# Nanobody edits against an Anaeromyxobacter Lrp/AsnC family regulator

The target was an Lrp/AsnC family transcriptional regulator from Anaeromyxobacter.

Target sequence: MARTPWNLDEIDLKILKFLQVNNRISNQELAGKIGLSPPACLARCRRLREQGVIKGDVSLVDPAALGYSVFVLMRIALERPREDLLAAFEKKVRDLPEVLQCWTVTGDVDFVLLVCAASIEDYQRFARTVVAAEHNIKSYASDVILSTTKSSFALPIP

Starting nanobody, numbered sequentially along the chain: EVQLVESGGGLVQPGGSLRLSCTTSTSLESLEIMGWYRQAPGKQRELVASIDIEGSTLYADSMKGRFTISRDNARNTVFLEMNNLTTEDTAVYYCNAWEKLEGGWHEVYWGQGTQVTVSS

Co-folded model of the target and the binder:
């Protein structure tokens, strides 16, 4: 899927830089940092959200606080990678709360899922449920994440 | 390669019972998950029941209380006991198995299926 980038000026880029790091910054403080009046800053931020440049605002939660101690990259190869079967699998995955991310990839597998669980046993039950419910899976592999060196959603600002 | 052979299908009257068997060419200890699926004409294949290497089972909601999956490691066989059958249970029943391979991979194998027909 390709999207045409917006024509972003230097002020827009500064706004994005600050908001990617601290989404709770006040409009007045942000305006001061980027050299705009508060009303102009507010209008710019509203436009960036309305146009979809800023896709949303969320809080990052410590998984341990919710009892999630296991993260797994689950690689899935389908028996028949037909468009209708790919779409059916994608629809099912959207409804699985244990699946945090799902990517359709090139190479030897069709999907990579990032799955969270409270324990290895819970992950194994999840994987069994997915594979038992989906007859078009040919094979899968689980890569248990042992540690996370870096986790960032901030994009480099040109 | 793992071969799966189903048996025990046939014609039965409504309210009747059948036991399906699925015999594998390899030890069940190398097969992490085994299951039974069914496919009626014009329908998608659907889960009936599965059982893992430790004996933990999973049943489709519509099969609860009527169907029982079990395993016999000595005979390399998984069974599906089906009770109180109705015409809606008419389908081809397939066995599958998930083999654990080197490098953390799992691969699925399917049998050729056995026909179950429920009619008066």
């Amino acid at each position: 899927m390709a999207r045409t980038p917006w024509n972003l000026d230097e002020i827009d880029l500064k706004i994005l830089k600050f908001l990617q790091v601290n989404n709770r910054i006040s409009n007045q403080e942000l305006a001061g940092k980027i050299g705009l009046s508060p009303p102009a800053c507010l209008a710019r931020c509203r436009r960036l959200r309305e146009q979809g440049v800023i896709k949303g605002d969320v809080s990052l939660v410590d998984p341990a606080a919710l009892g999630y101690s296991v993260f797994v990259l689950m690689r899935i190869a389908l028996e028949r990678p037909r468009e209708d079967l790919l779409a059916a699998f994608e629809k099912k995955v959207r409804d699985l709360p244990e699946v945090l991310q799902c990517w359709t990839v090139t190479g030897d597998v069709d999907f990579v899922l990032l799955v969270c669980a409270a324990s290895i046993e819970d992950y194994q039950r999840f994987a069994r449920t997915v594979v038992a419910a989906e007859h078009n899976i040919k094979s899968y592999a689980s890569d248990v994440i042992l540690s996370t060196t870096k986790s960032s959603f901030a994009l480099p600002i040109p | 390669e793992v071969q799966l052979v189903e048996s025990g299908g046939g014609l039965v009257q409504p309210g009747g019972s059948l036991r399906l068997s699925c015999t594998t060419s390899t030890s069940l200890e190398s097969l992490e998950i085994m299951g039974w699926y069914r496919q009626a004409p014009g329908k998608q294949r659907e889960l009936v029941a599965s059982i893992d290497i430790e004996g933990s089972t999973l049943y489709a909601d519509s099969m609860k209380g009527r169907f029982t999956i079990s395993r016999d490691n000595a005979r390399n066989t998984v069974f599906l006991e089906m009770n109180n059958l109705t015409t809606e249970d008419t389908a081809v029943y397939y066995c599958n198995a998930w083999e654990k391979l080197e490098g953390g991979w799992h691969e699925v194998y399917w049998g050729q299926g056995t026909q179950v027909t429920v009619s008066s």

All structures and effects on binding were computed, not measured, with each outcome reflecting a predictive model's assessment of the interface.

## p.Leu58Val and p.Trp105Phe

I called p.Leu58Val with p.Trp105Phe a predicted loser for binding against the starting design, which served as the first template (the best design so far). In CDR2, Leu58 had grazed the target's Thr129, whereas valine rested against its Arg128. In CDR3, Trp105 had covered the target's Arg75, Val109, Ser139, Tyr140 and Ala141, while the smaller phenylalanine kept only Ser139 and Ala141. Neither edit could be blamed individually, and both were dropped.

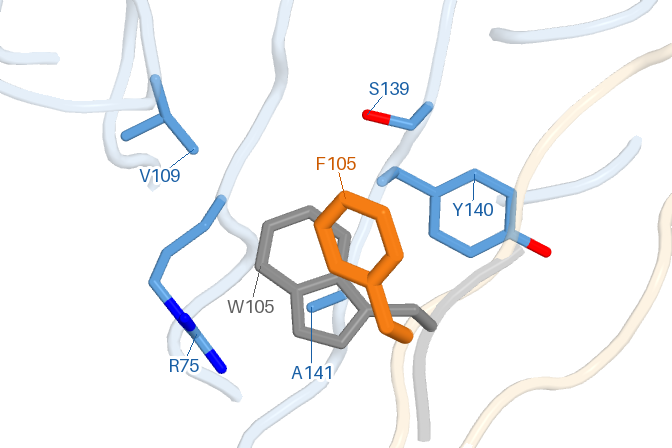
The p.Trp105Phe edit with target residues Arg75, Val109, Ser139, Tyr140 and Ala141; close-ups show the old side chain in gray, the new in orange and target residues in blue. These views use one predicted model apiece and draw its polar contacts as dashes; the text follows the consensus of the predictions, so the two can differ.

## p.His106Asp and p.Val108Gln

Following p.His106Asp and p.Val108Gln, the binder was predicted to bind far more weakly. In the template, CDR3's His106 and Val108 lay against the target's Tyr140 and Lys138, respectively, pairing with them through backbone hydrogen bonds. The candidate could not be placed reliably and was discarded. More polar side chains may have been costly to bury along this strand.

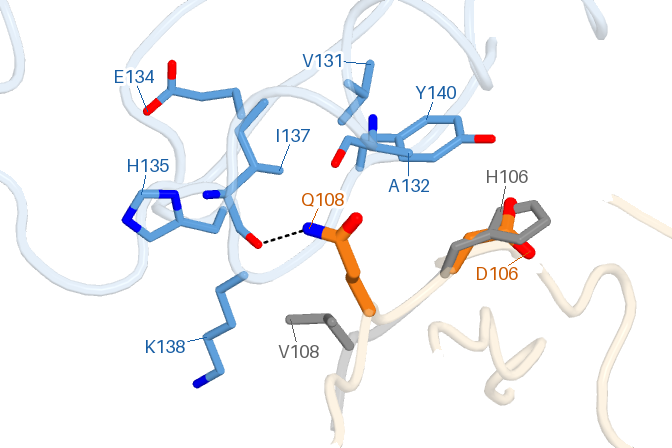
The p.His106Asp and p.Val108Gln edits near target residues including Ala132, Ile137, Lys138 and Tyr140.

## p.Ser50Pro and p.Asp52Leu

Predicted binding, given p.Ser50Pro and p.Asp52Leu, dropped sharply. In CDR2, Ser50 had brushed the target's helical Arg128, and Asp52 had formed a salt bridge with it. No dependable pose emerged, so the template stayed. Leucine removed the complementary charge and proline may have distorted the backbone, but their effects were not separable.

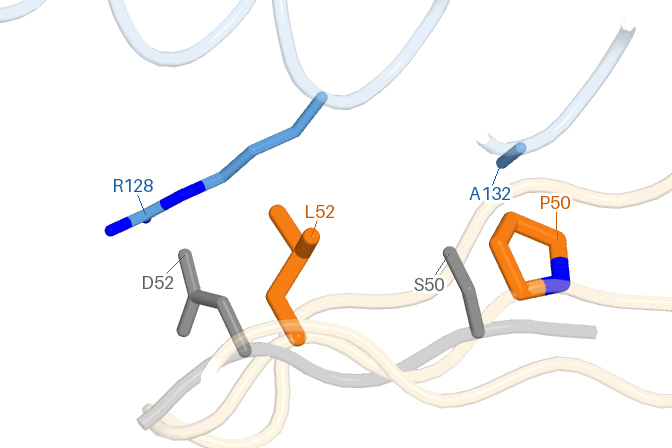
The p.Ser50Pro and p.Asp52Leu edits with target residues Arg128 and Ala132.

## p.Trp105Thr

I judged p.Trp105Thr roughly neutral for predicted binding, and it was not adopted. Threonine gave up the tryptophan's broad coverage, only skimming the target's Ser139, Tyr140 and Ala141. The contacts did not explain why this cost so little, but the result cautioned against blaming the first candidate's loss on ring size alone.

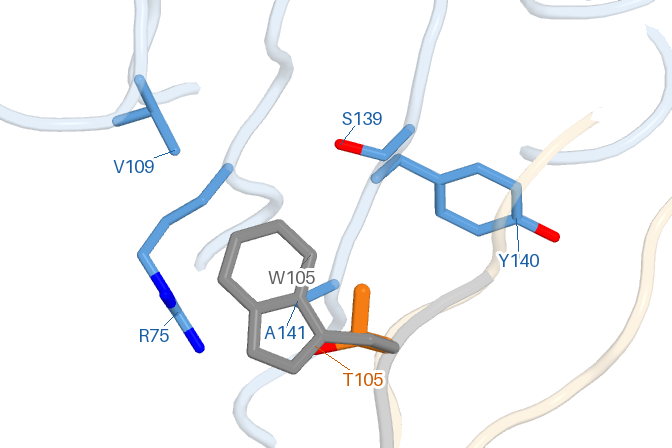
The p.Trp105Thr edit with target residues Arg75, Val109, Ser139, Tyr140 and Ala141.

## p.Gly104Ile

After p.Gly104Ile, the binder was expected to bind much more weakly. CDR3's Gly104 had lightly touched the target's Tyr140, Ala141 and Ser142, and the isoleucine candidate had no credible placement. Glycine was kept, and probably allowed a close approach or a loop shape that a branched side chain hindered.

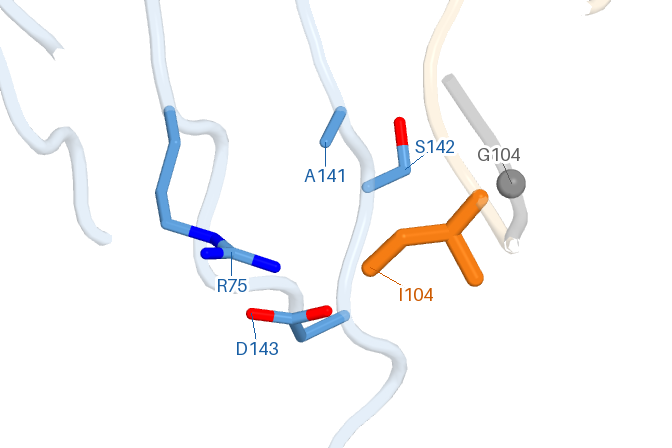
The p.Gly104Ile edit with target residues Arg75, Ala141, Ser142 and Asp143.

## p.His106Tyr

Computed binding rose with p.His106Tyr, and this candidate became the template. Like histidine, the new CDR3 tyrosine lay against the target's Tyr140 and kept the backbone hydrogen bond to it. With the partner unchanged, the gain could only tentatively be put down to a larger aromatic surface.

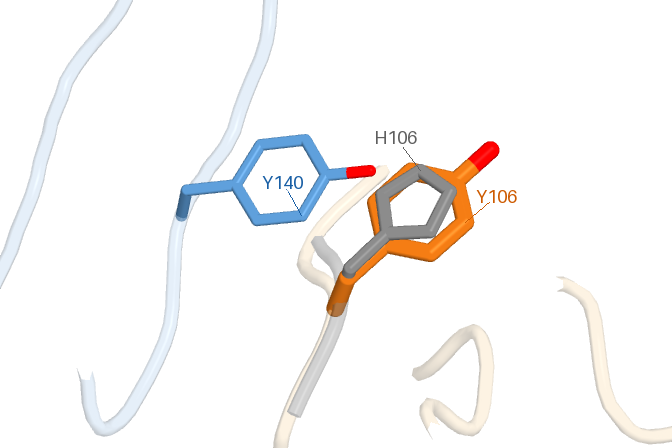
The p.His106Tyr edit with target residue Tyr140.

## p.Ser56Lys

I called p.Ser56Lys a heavy loser for predicted binding. CDR2's Ser56 had hydrogen-bonded to the target's Arg128 through both backbone and side chain, whereas lysine merely grazed the target's Glu121. The pose shifted, breaking the binder's Asp52 salt bridge, although its Tyr37 and Leu58 gained contacts with Arg128. A long, positive side chain probably made a poor neighbor for that arginine, and serine stayed.

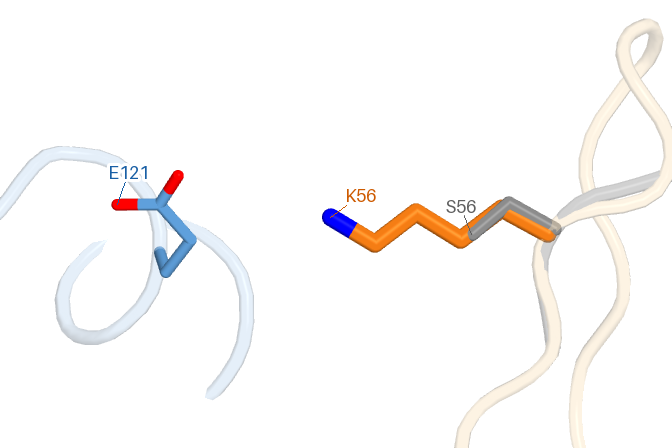
The p.Ser56Lys edit with target residue Glu121, the old binder laid onto the new pose.

## p.Trp105Thr on the Tyr106 template

Following p.Trp105Thr, this binder was predicted to bind more weakly, so tryptophan remained. As before, threonine lost the target's Arg75 and Val109 and only skimmed its Ser139, Tyr140 and Ala141. The same change had been neutral beside the binder's His106, suggesting that the tryptophan's value depended on its neighbor.

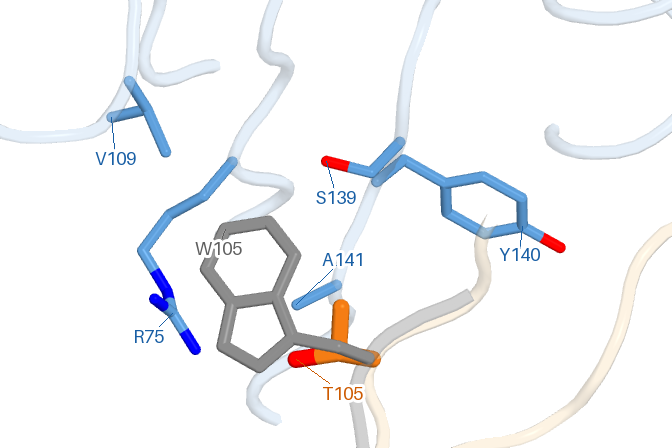
The p.Trp105Thr edit with target residues Arg75, Val109, Ser139, Tyr140 and Ala141.

## p.Glu107Asn

Modelled binding, given p.Glu107Asn, fell steeply, and the edit was set aside. CDR3's Glu107 had rested against the target's Ser139, while the shorter, uncharged asparagine left the complex without a trustworthy pose. That modest original contact did not explain so large a loss.

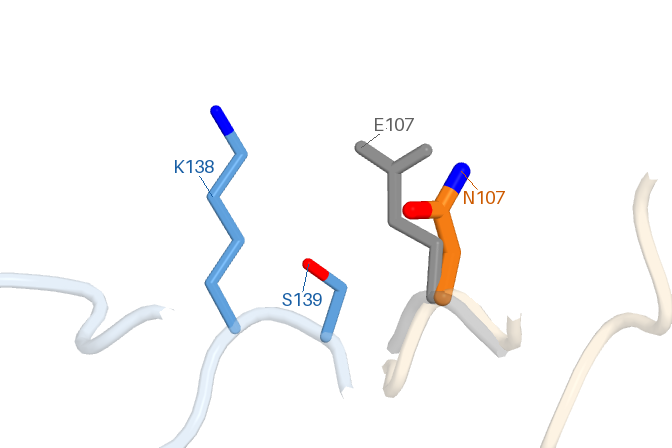
The p.Glu107Asn edit with target residues Lys138 and Ser139.

## p.Gly104Leu

I rated p.Gly104Leu a loser for predicted binding. Where glycine had only brushed the target's strand, leucine pressed against its Ser142, and the binder's Leu58 gained contact with target Thr129. Added contact did not help, so glycine stayed. Together with the isoleucine result, this suggested that the loop needed flexibility or little bulk here.

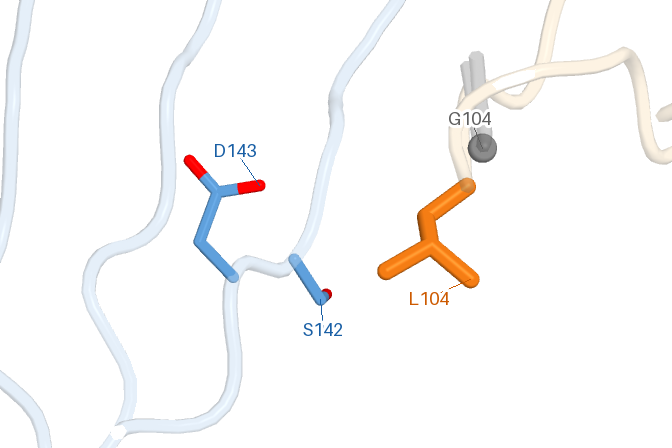
The p.Gly104Leu edit with target residues Ser142 and Asp143.

## p.Asp52Asn

After p.Asp52Asn, the binder was predicted to bind far more weakly, and the template was retained. Asparagine is about the size of aspartate but could not preserve CDR2's salt bridge to the target's Arg128, and no reliable pose was found. This pointed to the negative charge as an anchor for the template's pose.

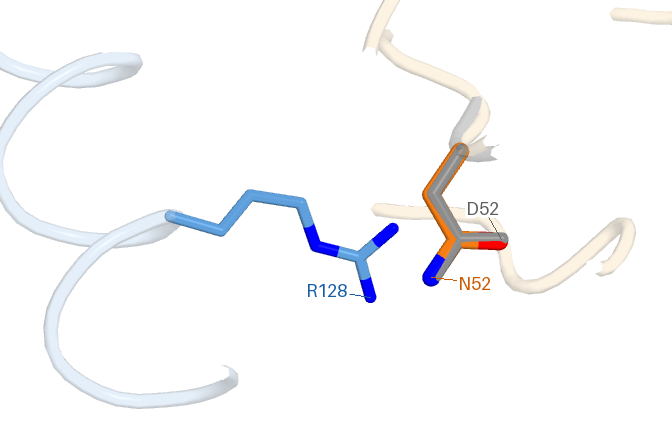
The p.Asp52Asn edit with target residue Arg128, the variant laid onto the earlier design's pose.

## p.Trp98Gln and p.Glu107Asn

Predicted binding rose with p.Trp98Gln and p.Glu107Asn, and both entered the template. In CDR3, Trp98 had spread across the target's Val131 and Ile137 through Tyr140, whereas glutamine packed against Tyr140 and hydrogen-bonded to it. The binder's Asn107 only grazed target Lys138 and Ser139, replacing glutamate's firmer contact with Ser139.

The pose shifted too. The binder's Leu58 settled against the target's Arg125 and Arg128, and the backbone of its Tyr59 hydrogen-bonded to Arg125. The binder's Asp52 salt bridge was lost, as was its Tyr37 hydrogen bond to the target's Ala132 backbone.

Since p.Glu107Asn alone had fared badly, glutamine made the difference in that background, perhaps by freeing room for the new seating. It was never tested without Asn107.

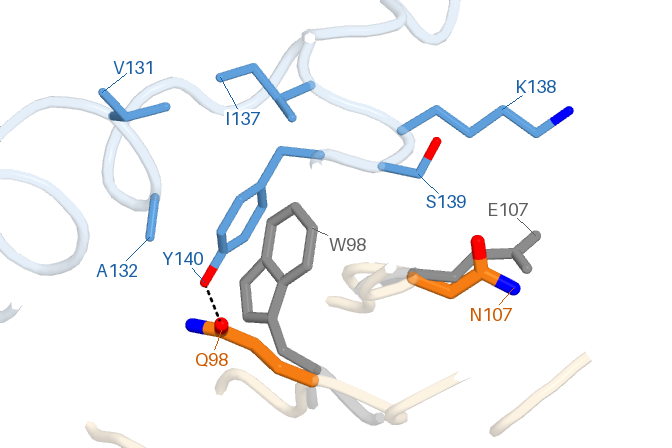
The p.Trp98Gln and p.Glu107Asn edits with target residues Val131, Ala132 and Ile137 through Tyr140.

## p.Ser50Asp

I called p.Ser50Asp about neutral for predicted binding, and serine was kept. CDR2's Ser50 now hydrogen-bonded to the target's Arg128. Aspartate replaced that bond with a salt bridge, but CDR1's Ile33 lost contact with the arginine. The lost packing, or the cost of stripping water from a charge, may have offset the attraction.

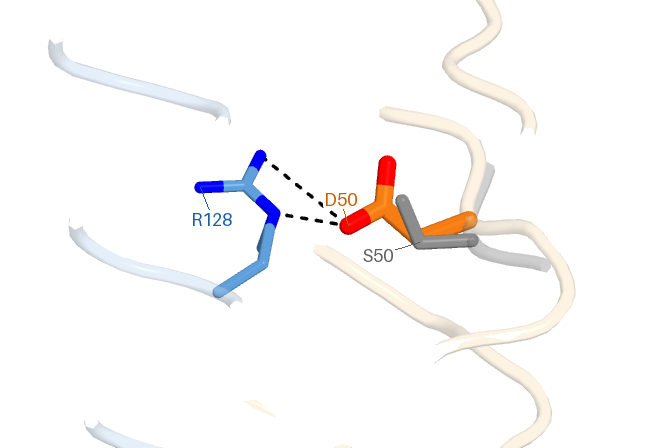
The p.Ser50Asp edit with target residue Arg128.

## p.Val108Ile

Following p.Val108Ile, the binder was predicted to bind more strongly, giving a new template. In CDR3, valine had leaned on the target's Lys138 and Tyr140. Isoleucine lay against its Ala132 and Tyr140 while preserving the backbone hydrogen bond to Lys138. The extra carbon probably filled the space between helix and strand better, while retaining the branching that suits strand pairing.

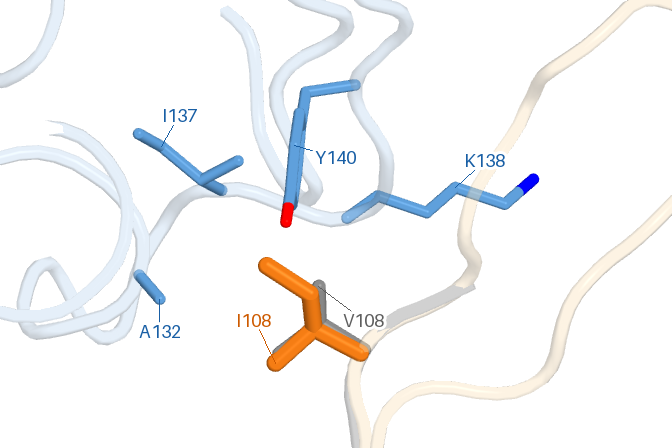
The p.Val108Ile edit with target residues Ala132, Ile137, Lys138 and Tyr140.

## p.Asn107Leu

Computed binding, given p.Asn107Leu, stayed about level, so asparagine remained. It had only brushed the target's Lys138 and Ser139, whereas leucine rested against Lys138. In this pose, extra nonpolar contact at that CDR3 position apparently contributed little.

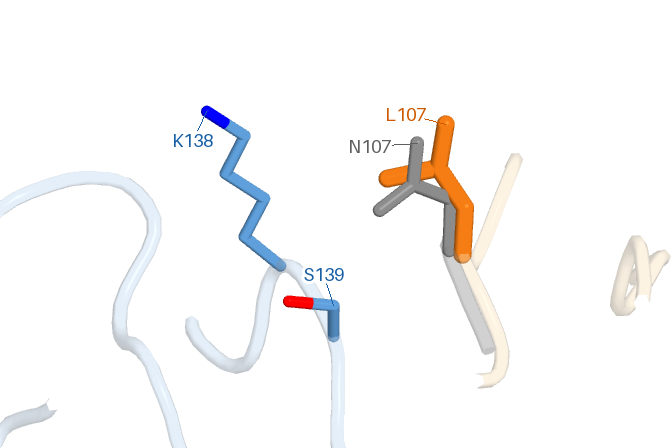
The p.Asn107Leu edit with target residues Lys138 and Ser139.

## p.Asn96Trp

I called p.Asn96Trp a heavy loser for predicted binding, and it was discarded. At the base of CDR3, Asn96 had grazed the target's Ala132, and tryptophan made only glancing contact with its Arg128 and Val131. The binder's Ile33 and Ser50 lost their hold on Arg128, and its Leu47 left target Thr129. The bulky ring probably disturbed how the binder sat against the helix.

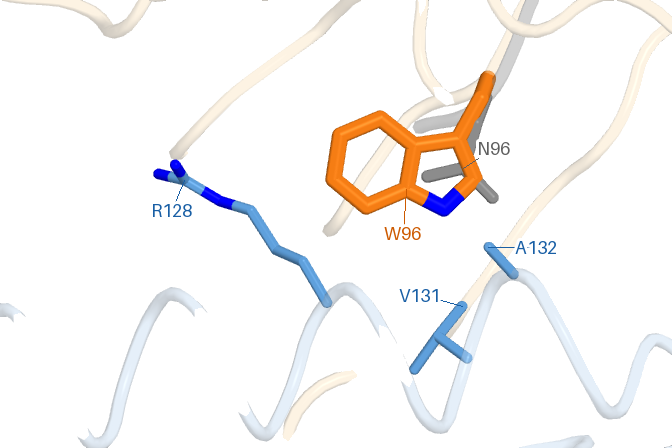
The p.Asn96Trp edit with target residues Arg128, Val131 and Ala132.

## The final design and what the predictions favored

The best design carried p.Trp98Gln, p.His106Tyr, p.Glu107Asn and p.Val108Ile. It was predicted to bind far better than the starting nanobody, although confidence in its interface was only moderate.

Final sequence: EVQLVESGGGLVQPGGSLRLSCTTSTSLESLEIMGWYRQAPGKQRELVASIDIEGSTLYADSMKGRFTISRDNARNTVFLEMNNLTTEDTAVYYCNAQEKLEGGWYNIYWGQGTQVTVSS

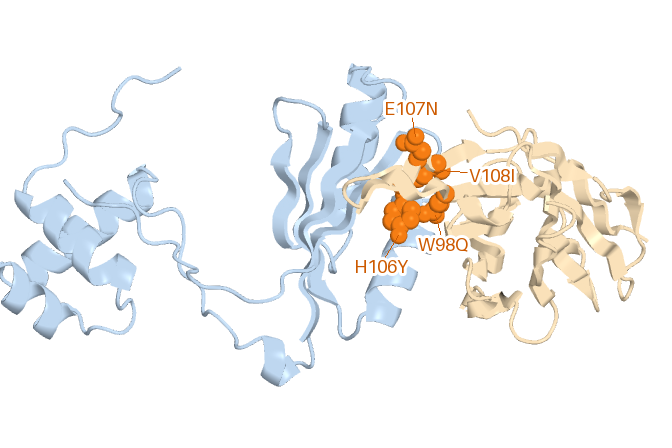
The whole final complex, with the target pale blue, the binder pale orange and side chains that differ from the start as orange spheres.

Along the target's strand, the predictions favored CDR3 backbone pairing with Lys138 and Tyr140, supported by an aromatic tyrosine at binder position 106 and a branched, nonpolar isoleucine at 108. The binder's Gln98, introduced with Asn107, added a hydrogen bond to target Tyr140. Tryptophan at binder position 105 covered the target's Arg75, Val109 and neighboring strand, and was preferred over threonine once Tyr106 was present. Position 107 accepted asparagine or leucine in the final pose.

On the target's helix, Arg128 was the central contact. The final binder met it with a small hydrogen-bonding Ser50, nonpolar Ile33 and Leu58, and a hydrogen bond from framework Tyr37 to its backbone, while the binder's Tyr59 backbone engaged target Arg125. A negative charge at binder position 52 appeared important in the earlier pose, but adding one at 50 brought no gain in the later pose.

The predictions disfavored bulk at binder positions 96 and 104, lysine at 56, and the paired polar replacements at 106 and 108. They favored keeping the strand pairing and the contacts around the target's Arg128 together, with each side chain judged alongside its neighbors.